The target was a nucleotidyltransferase family protein from Chlorobaculum, possibly a single domain of it.

Target sequence: MEIPLDMLRTICKECSVRKLSIVGSIARGDEGPESDVDLLVEFKRQGSPLRQYMETKKRFEKLFHRKVDLIERSAMRNKRFEASVLQDEKVIYEA

Starting antibody Fv, with the heavy chain (HC) and light chain (LC) each numbered sequentially: VH: EVQLLESGPGLVKPSQTLSLTCTVSGGSISDSDYAWSWIRQHPGKGLEWIGYILNFRNTFYNPSLKSRVAMSVDTSKNQFSLTLSSVTAADTAVYYCARGEQYRLALDIWGQGTLVTVSS VL: DIQMTQSPSSLSASVGDRVTIACRASQSITSTLNWYQQKPGKAPKLLIYAASNLQSGVPSRFSGSGSGTDFTLTISSVRPEDFATYFCQQSSLLTSTFGQGTKVDIK

Co-folded model of the target and the binder:
Amino acid sequence: MEIPLDMLRTICKECSVRKLSIVGSIARGDEGPESDVDLLVEFKRQGSPLRQYMETKKRFEKLFHRKVDLIERSAMRNKRFEASVLQDEKVIYEA
Amino acid sequence: EVQLLESGPGLVKPSQTLSLTCTVSGGSISDSDYAWSWIRQHPGKGLEWIGYILNFRNTFYNPSLKSRVAMSVDTSKNQFSLTLSSVTAADTAVYYCARGEQYRLALDIWGQGTLVTVSS
Amino acid sequence: DIQMTQSPSSLSASVGDRVTIACRASQSITSTLNWYQQKPGKAPKLLIYAASNLQSGVPSRFSGSGSGTDFTLTISSVRPEDFATYFCQQSSLLTSTFGQGTKVDIK
């Protein structure tokens, strides 16, 4: 799967992303041809958080031509799930 | 002016681990604008990407090599390194380190290359 | 995994000829396509990045074009110093793949 980093960087700046990581099967290198893209995000902007989240997800889905599972870092509740996600984390953008 | 130089043994025996180091001068390996890559070229053949380090810590490897390859950074020495385990004669190549802008990964600065021969 | 196929594998040209080298991706890619020149015994040198952008210090007789699956490197009027092997590269976050190379010889 191709991930164009210059376009990804542009989206992160325009959507006020502080930190973005790939996680899950793509980060582990065991993804299939139609695997969802799992992203872990930390936003820096306040105001309209739901709109920011939905716009960011939409733009990444357009960029990747795939479903994106966008996980906000502060929204993780389960410590075992969180540890599993962070174990695979590869940071690809940080403001 | 940024320069890269590969160093390490030129001869490695089969089944051993190949270890190479790239020394960066005139710039910082901690510069987050760049990615740091290893590429090899078999005798008389084309170029094969081995892997790179993004943001001075996150590694991405060629799937065909990932079970045998590891890369690391030593920021105090301004170096990044490659190990390739369980080598065979098929791993004989000229090994290059290279720098790329982290978002396009175009390799704008290359080391001179070092030949590594795997032979008994 | 994305395969990059170059054609021709080799060609001969006279000084002043227009030279065209093709690179085809096994699936559609964005502008993450780069071109390199390699002379015997030397490291590769970046010529073109992001399909069509000329690297600083590269002569303007070099140009790149294409999108999707089909990309082209053109030397508008070949010079003696352009005798080399040329590689395309698809480069992205997860993987990078080079074409097998095109050797350009003087006729």

All structures and binding changes described here were computed predictions, not laboratory measurements.

Step 1 was LC L94T in CDR-L3, where the leucine had rested against Ile3 and Ile26 of the target. The replacement was predicted to be harmful, and the starting design remained the reference. The variant could not be placed on the target with confidence. Threonine is shorter and more polar than leucine, so it probably covered the two isoleucines less well.

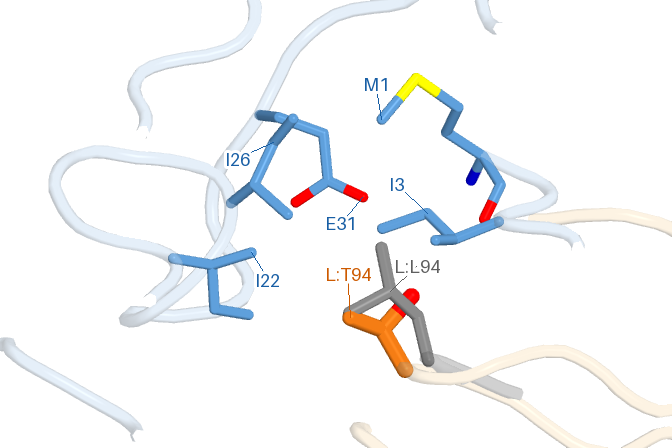
LC L94T near target Ile3, Ile22 and Ile26, with the old side chain in gray, the new one in orange and target residues in blue. The close-ups each come from a single predicted structure, whose polar contacts are dashed; the text counts only contacts that most of the models share.

In step 2, LC T32W changed a CDR-L1 threonine that hydrogen-bonded to target Glu2 and lay against Pro4. This variant was expected to be a weaker binder than the reference and was set aside. No reliable binding geometry emerged. A small side chain so close to the target's N-terminal segment may have been hard to exchange for a bulky indole without disturbing the fit.

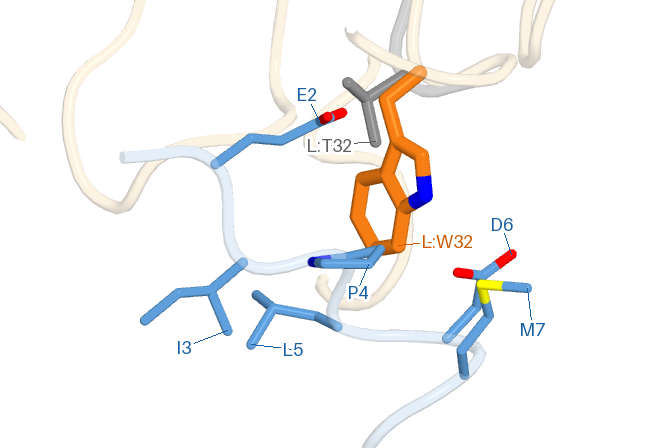
LC T32W beside target residues Glu2 to Met7, with the variant laid onto the earlier design's pose.

Step 3 combined HC T59E/LC L93E. HC Thr59, in CDR-H2, had used its backbone to hydrogen-bond to target Lys90, while LC Leu93, in CDR-L3, sat among target Ile3, Leu5, Ile22 and Ile92. Together the replacements were predicted to be harmful, and neither was kept. The complex was too uncertain for its contacts to be read. Putting a carboxylate among aliphatic side chains was the more obvious liability, since it would give up water without gaining a partner, but neither change was tested alone.

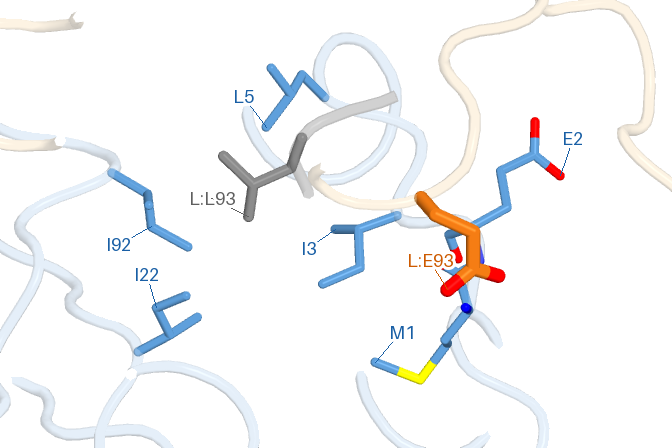
LC L93E among target Ile3, Leu5, Ile22 and Ile92, with the variant laid onto the earlier design's pose.

HC R57L, in step 4, replaced a CDR-H2 arginine that formed a salt bridge with target Glu94. A weaker binder was the expected result, so the reference stood. The variant's position on the target was poorly defined. Leucine cannot pair with a carboxylate, and losing that attraction at the target's C-terminal strand was a plausible cause.

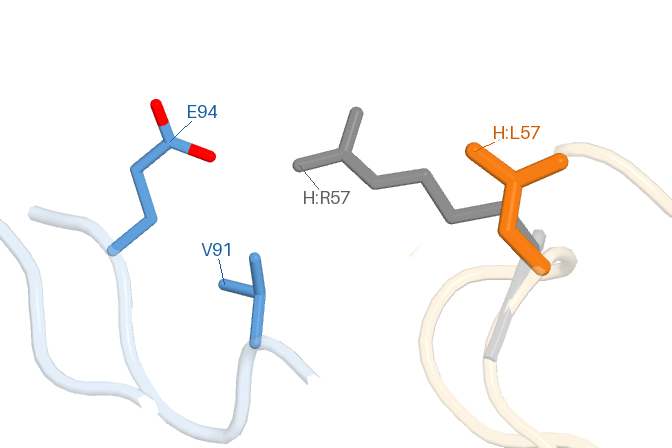
HC R57L with target Val91 and Glu94.

Step 5 introduced HC Q102R into CDR-H3, where the glutamine had only grazed target Leu5. The replacement was predicted to be helpful, and the variant became the reference. HC Arg102 made a hydrogen bond to the backbone of target Ile92. Arginine is longer than glutamine and rich in hydrogen-bond donors, which probably let it reach a backbone carbonyl of the C-terminal strand and give the loop another point of attachment.

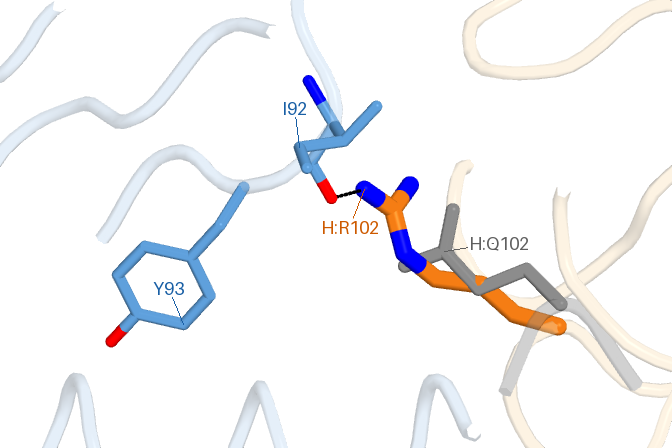
HC Q102R with target Ile92 and Tyr93.

Step 6 made LC L94A, at the leucine that contacted target Ile3 and Ile26. Compared with the new reference, this was expected to be a much weaker binder, and it was dropped. It yielded no dependable model of the complex. Alanine is nonpolar but very small, so this result and the earlier threonine suggested that the site needed a side chain large enough to reach the isoleucines.

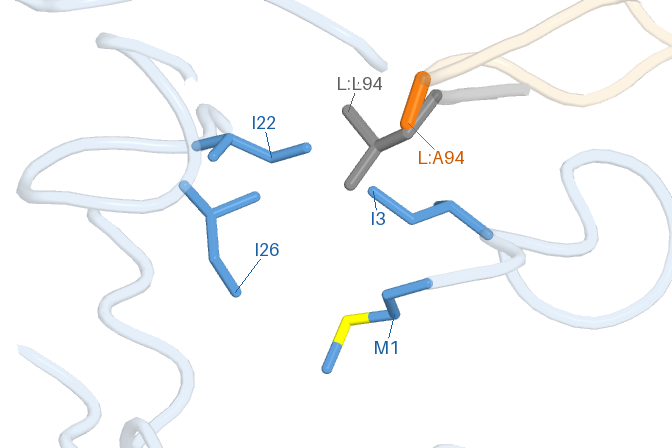
LC L94A with target Met1, Ile3, Ile22 and Ile26.

In step 7, HC N58D altered a CDR-H2 asparagine that lay against target Lys90 and hydrogen-bonded to the backbone of Val91. The variant was expected to be a stronger binder and took over as the reference, carrying HC Q102R with it. The aspartate preserved both interactions, while elsewhere LC Thr32 lost its hydrogen bond to target Glu2. The contacts therefore did not explain the gain. A negative charge of nearly unchanged shape may have suited the neighborhood of Lys90, although no salt bridge was seen.

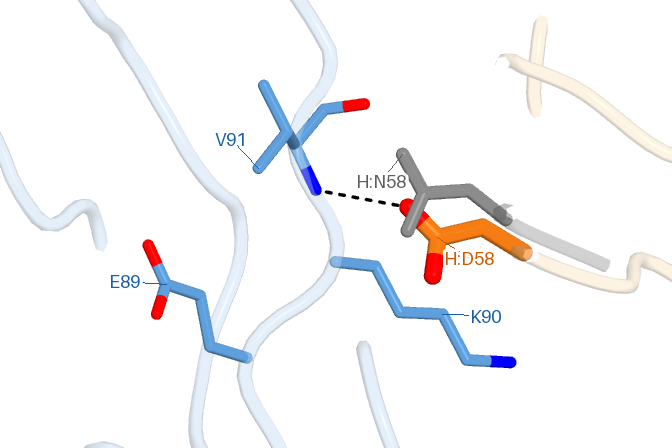
HC N58D with target Glu89, Lys90 and Val91.

Step 8 was HC R102V, at the arginine bonded to the backbone of target Ile92. It was predicted to be very harmful, and the arginine stayed. No convincing placement was found for the variant. Valine is short, branched and unable to hydrogen-bond through its side chain. Taken with the original glutamine, it suggested that this position depended on both reach and donor groups.

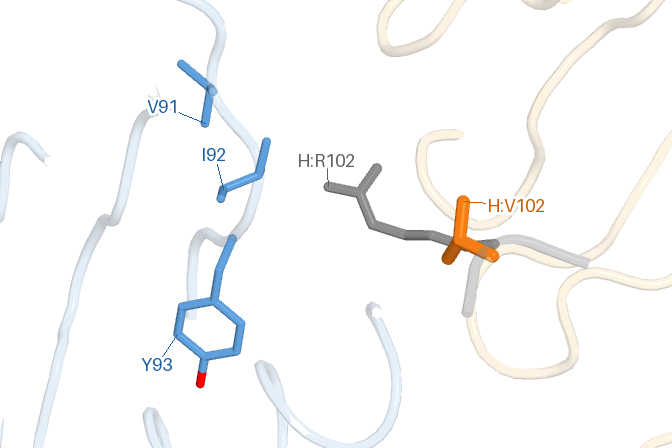
HC R102V with target Val91, Ile92 and Tyr93, the variant being laid onto the earlier design's pose.

Step 9 paired HC E101D/LC Q90N, shortening one side chain in CDR-H3 and one in CDR-L3 by a methylene group each. Neither original residue had been in consistent contact with the target. The pair was predicted to be helpful, and both were carried into the reference.

HC Asp101 still made no lasting contact, and LC Asn90 only brushed target Glu2. The clearer changes were nearby: HC Arg102 gained a hydrogen bond to the backbone of target Val91, and HC Tyr103 gained contact with target Tyr93 while leaving Asp6. The shorter side chains may have let CDR-H3 settle toward the C-terminal strand, but the benefit could not be assigned to either one.

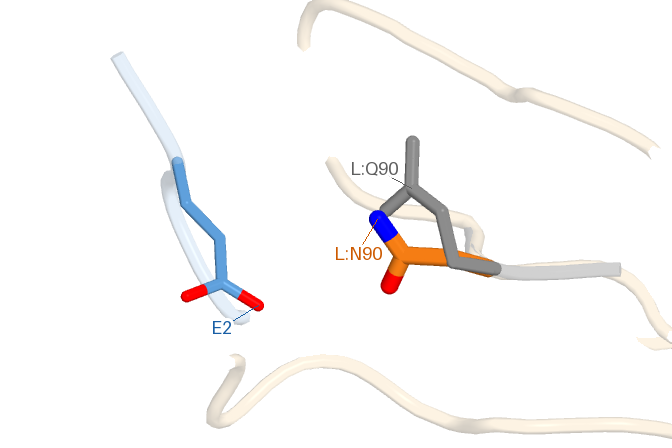
LC Q90N with target Glu2.

LC I29S followed in step 10, at a CDR-L1 isoleucine that leaned on target Glu2. The variant was expected to be a weaker binder and was not retained. Serine made only a glancing contact with Glu2. Farther away, HC Phe60 lost its contact with target Ile22, and HC Tyr103 its contact with Leu5. These losses on the other chain suggested that the isoleucine helped to seat the whole Fv, perhaps by supporting the shape of CDR-L1.

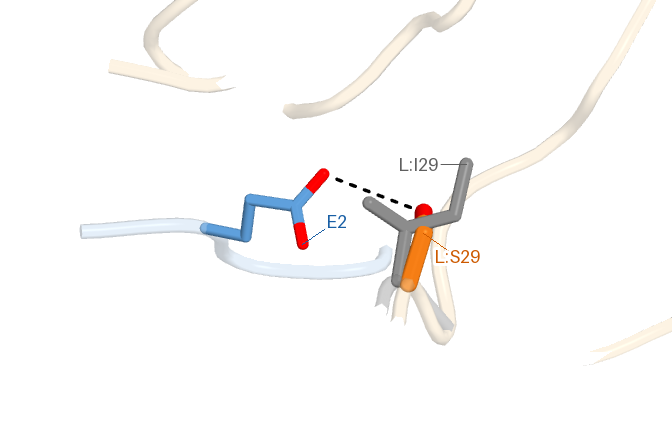
LC I29S with target Glu2.

Step 11 tested LC S31N, at a CDR-L1 serine with no persistent target contact. The replacement was predicted to be harmless but offered no clear gain, so the reference kept serine. Asparagine also stayed clear of the target, which was probably why one small polar residue could stand in for another.

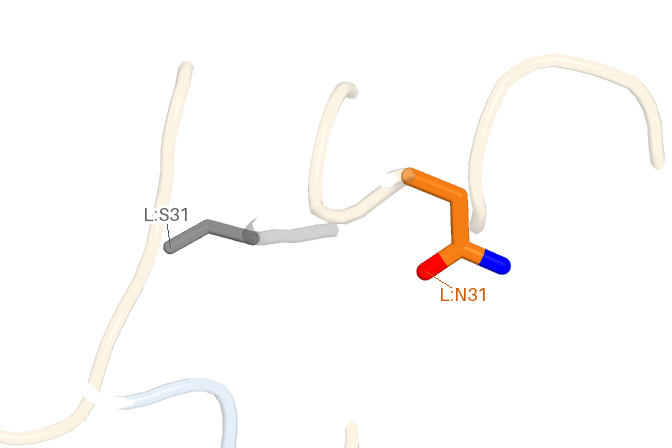
LC S31N, with the old binder laid onto the new pose and no target residue close enough to be drawn.

In step 12, HC Y103S replaced the CDR-H3 tyrosine that lay against target Leu5, Arg9 and Tyr93. A much weaker binder was expected, and the reference was unchanged. The variant's binding mode could not be established. The tyrosine had spanned the target's N-terminal helix and C-terminal strand, and its ring suited the leucine, arginine and tyrosine side chains there. Serine retained a hydroxyl but presumably lacked the surface to bridge them.

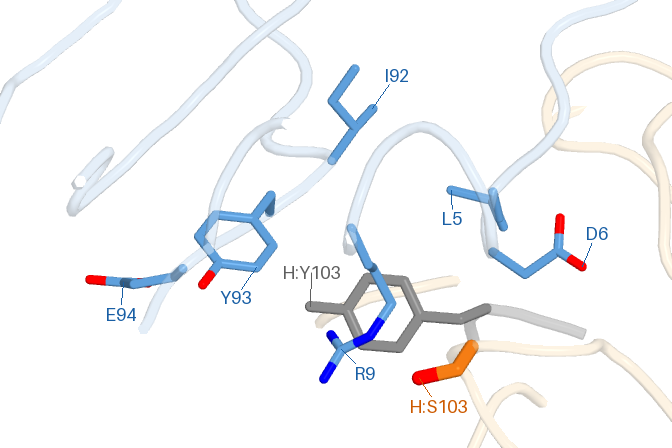
HC Y103S with target Leu5, Asp6, Arg9, Ile92, Tyr93 and Glu94.

Step 13 made LC T95S in CDR-L3, where the threonine had no regular contact with the target. This was predicted to be harmless, with no advantage that would displace the reference. Serine made no stable contact either. Although it directly followed LC Leu93 and Leu94, the position apparently had little use for threonine's methyl group.

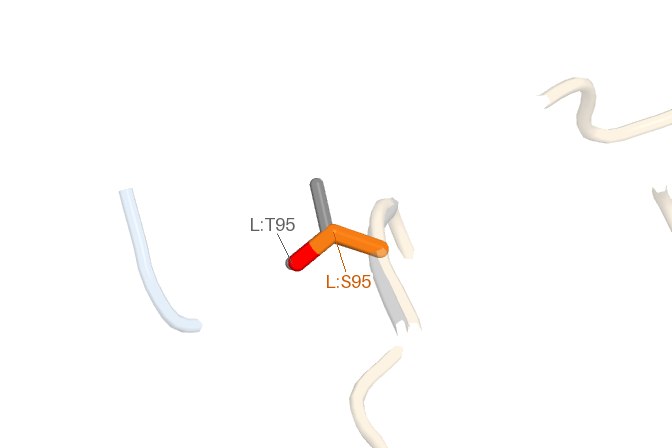
LC T95S, with no target residue close enough to be drawn.

Step 14 joined HC Y103N/LC S31D. The tyrosine had contacted target Leu5, Arg9 and Tyr93, whereas the serine had stood clear of the target. The combination was predicted to be very harmful and was discarded. It produced no trustworthy arrangement of the complex. Loss of the aromatic ring was the likelier cause, given the result with HC Y103S. However, the tolerance of neutral asparagine at LC position 31 did not establish that aspartate was safe, particularly against a target segment carrying Glu2 and Asp6.

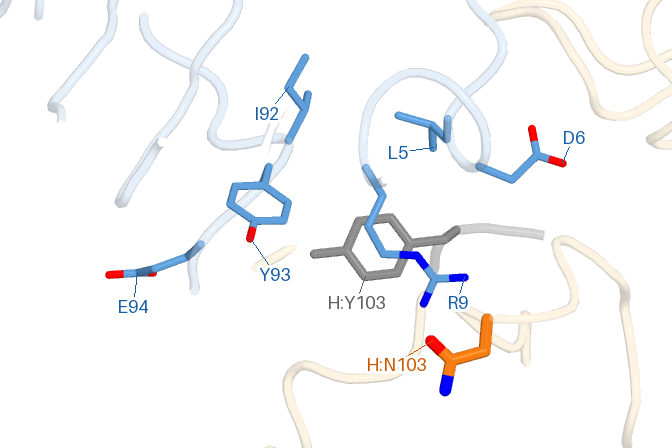
HC Y103N near target Leu5, Arg9 and Tyr93, with the variant laid onto the earlier design's pose.

LC L94D, in step 15, put aspartate in place of the leucine next to target Ile3 and Ile26. The variant was expected to be a much weaker binder, and leucine was retained. Once more the complex was left unresolved. Threonine, alanine and aspartate all offered less nonpolar surface than leucine, the simplest explanation for their shared outcome. Aspartate probably added the cost of a charge in a hydrophobic site, with target Glu31 nearby.

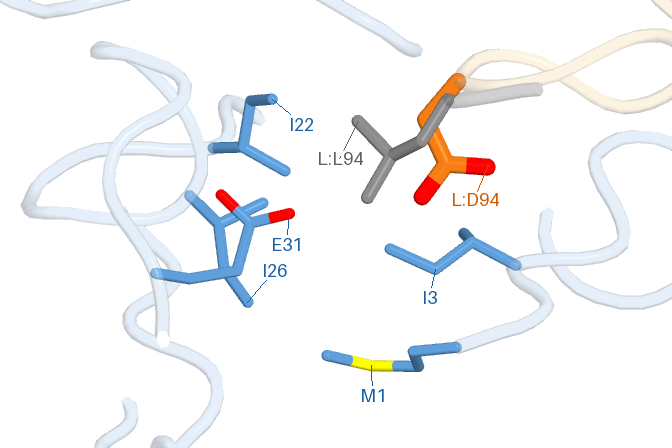
LC L94D near target Ile3, Ile22, Ile26 and Glu31, with the variant laid onto the earlier design's pose.

Step 16 was LC T32S. In the reference at that point, this threonine touched target Asp6 only lightly. The replacement was predicted to be very harmful and was not adopted. The variant had no well-supported position on the target, and such a faint original contact did not account for so large an effect. Since both tryptophan and serine had fared worse, threonine's compact, branched shape may have mattered to the structure of CDR-L1 or its packing against neighboring loops.

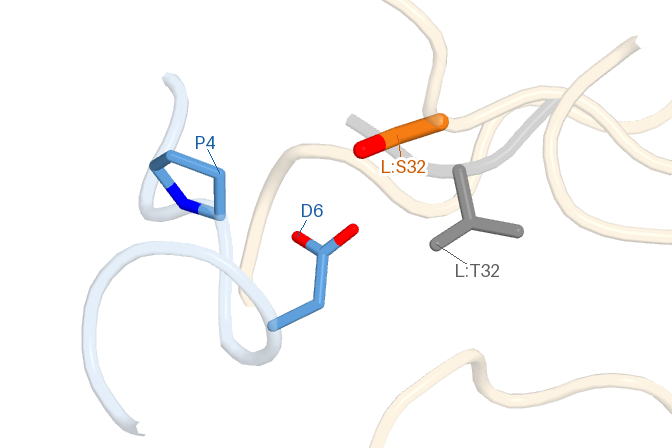
LC T32S with target Pro4 and Asp6, the variant being laid onto the earlier design's pose.

In step 17, HC D58N restored the original asparagine where aspartate contacted target Lys90 and the backbone of Val91. The reversion was expected to be a weaker binder, so aspartate remained. Asparagine kept both local interactions, but HC Arg102 lost its hydrogen bond to the backbone of target Val91, and HC Tyr103 moved from target Tyr93 back to Asp6. This undid the CDR-H3 contacts gained in step 9 and suggested that HC Asp58 helped to sustain them. Aspartate had now been preferred in two different backgrounds.

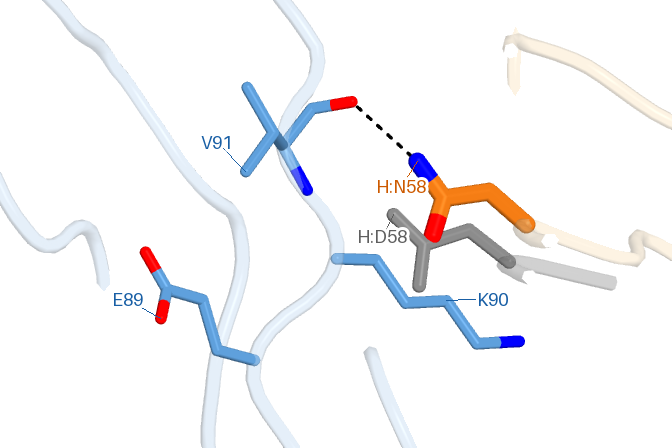
HC D58N with target Glu89, Lys90 and Val91.

The best design was the reference established in step 9, which carried HC N58D/E101D/Q102R and LC Q90N. It was expected to be a much stronger binder than the starting design, although its modelled interface was only moderately confident.

Its sequence was: VH: EVQLLESGPGLVKPSQTLSLTCTVSGGSISDSDYAWSWIRQHPGKGLEWIGYILNFRDTFYNPSLKSRVAMSVDTSKNQFSLTLSSVTAADTAVYYCARGDRYRLALDIWGQGTLVTVSS VL: DIQMTQSPSSLSASVGDRVTIACRASQSITSTLNWYQQKPGKAPKLLIYAASNLQSGVPSRFSGSGSGTDFTLTISSVRPEDFATYFCQNSSLLTSTFGQGTKVDIK

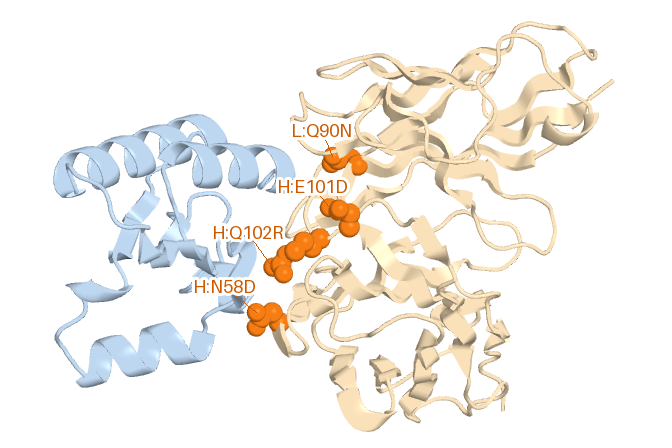
The whole final complex, with the target in pale blue, the binder in pale orange and the side chains that differ from the start as orange spheres.

Overall, the predictions favored a binder that held both ends of the target's sequence at once. On the hydrophobic patch formed by target Ile3, Leu5, Ile22, Ile26 and Ile92, they favored sizeable nonpolar side chains. LC Leu94 had the most direct support, while LC Leu93, HC Phe60 and HC Leu105 covered the rest of the patch. Along target Glu2 and Pro4, they favored CDR-L1 as it began, with LC Ile29 for packing, LC Thr30 for hydrogen bonds and threonine at LC position 32.

At the C-terminal strand, the predictions favored polar partners for Lys90 and the backbone of Val91: HC Asn55, the backbone of HC Thr59, an aspartate at HC position 58 and a long hydrogen-bond donor, arginine, at HC position 102. They also favored the aromatic HC Tyr103 between helix and strand, and the shorter HC Asp101 and LC Asn90 as a pair. Arginine was preferred to leucine at HC position 57, though its salt bridge to target Glu94 was absent from the final model. HC Arg104 ended close to the like charge of target Arg9, a possible weakness that went untested.

The changes to avoid, by these predictions, were small or charged residues on the hydrophobic patch, small polar residues at HC position 103 or LC position 29, a short nonpolar residue at HC position 102, and either enlarging or trimming LC Thr32. Conservative neutral replacements at LC positions 31 and 95 were tolerated but brought no predicted gain.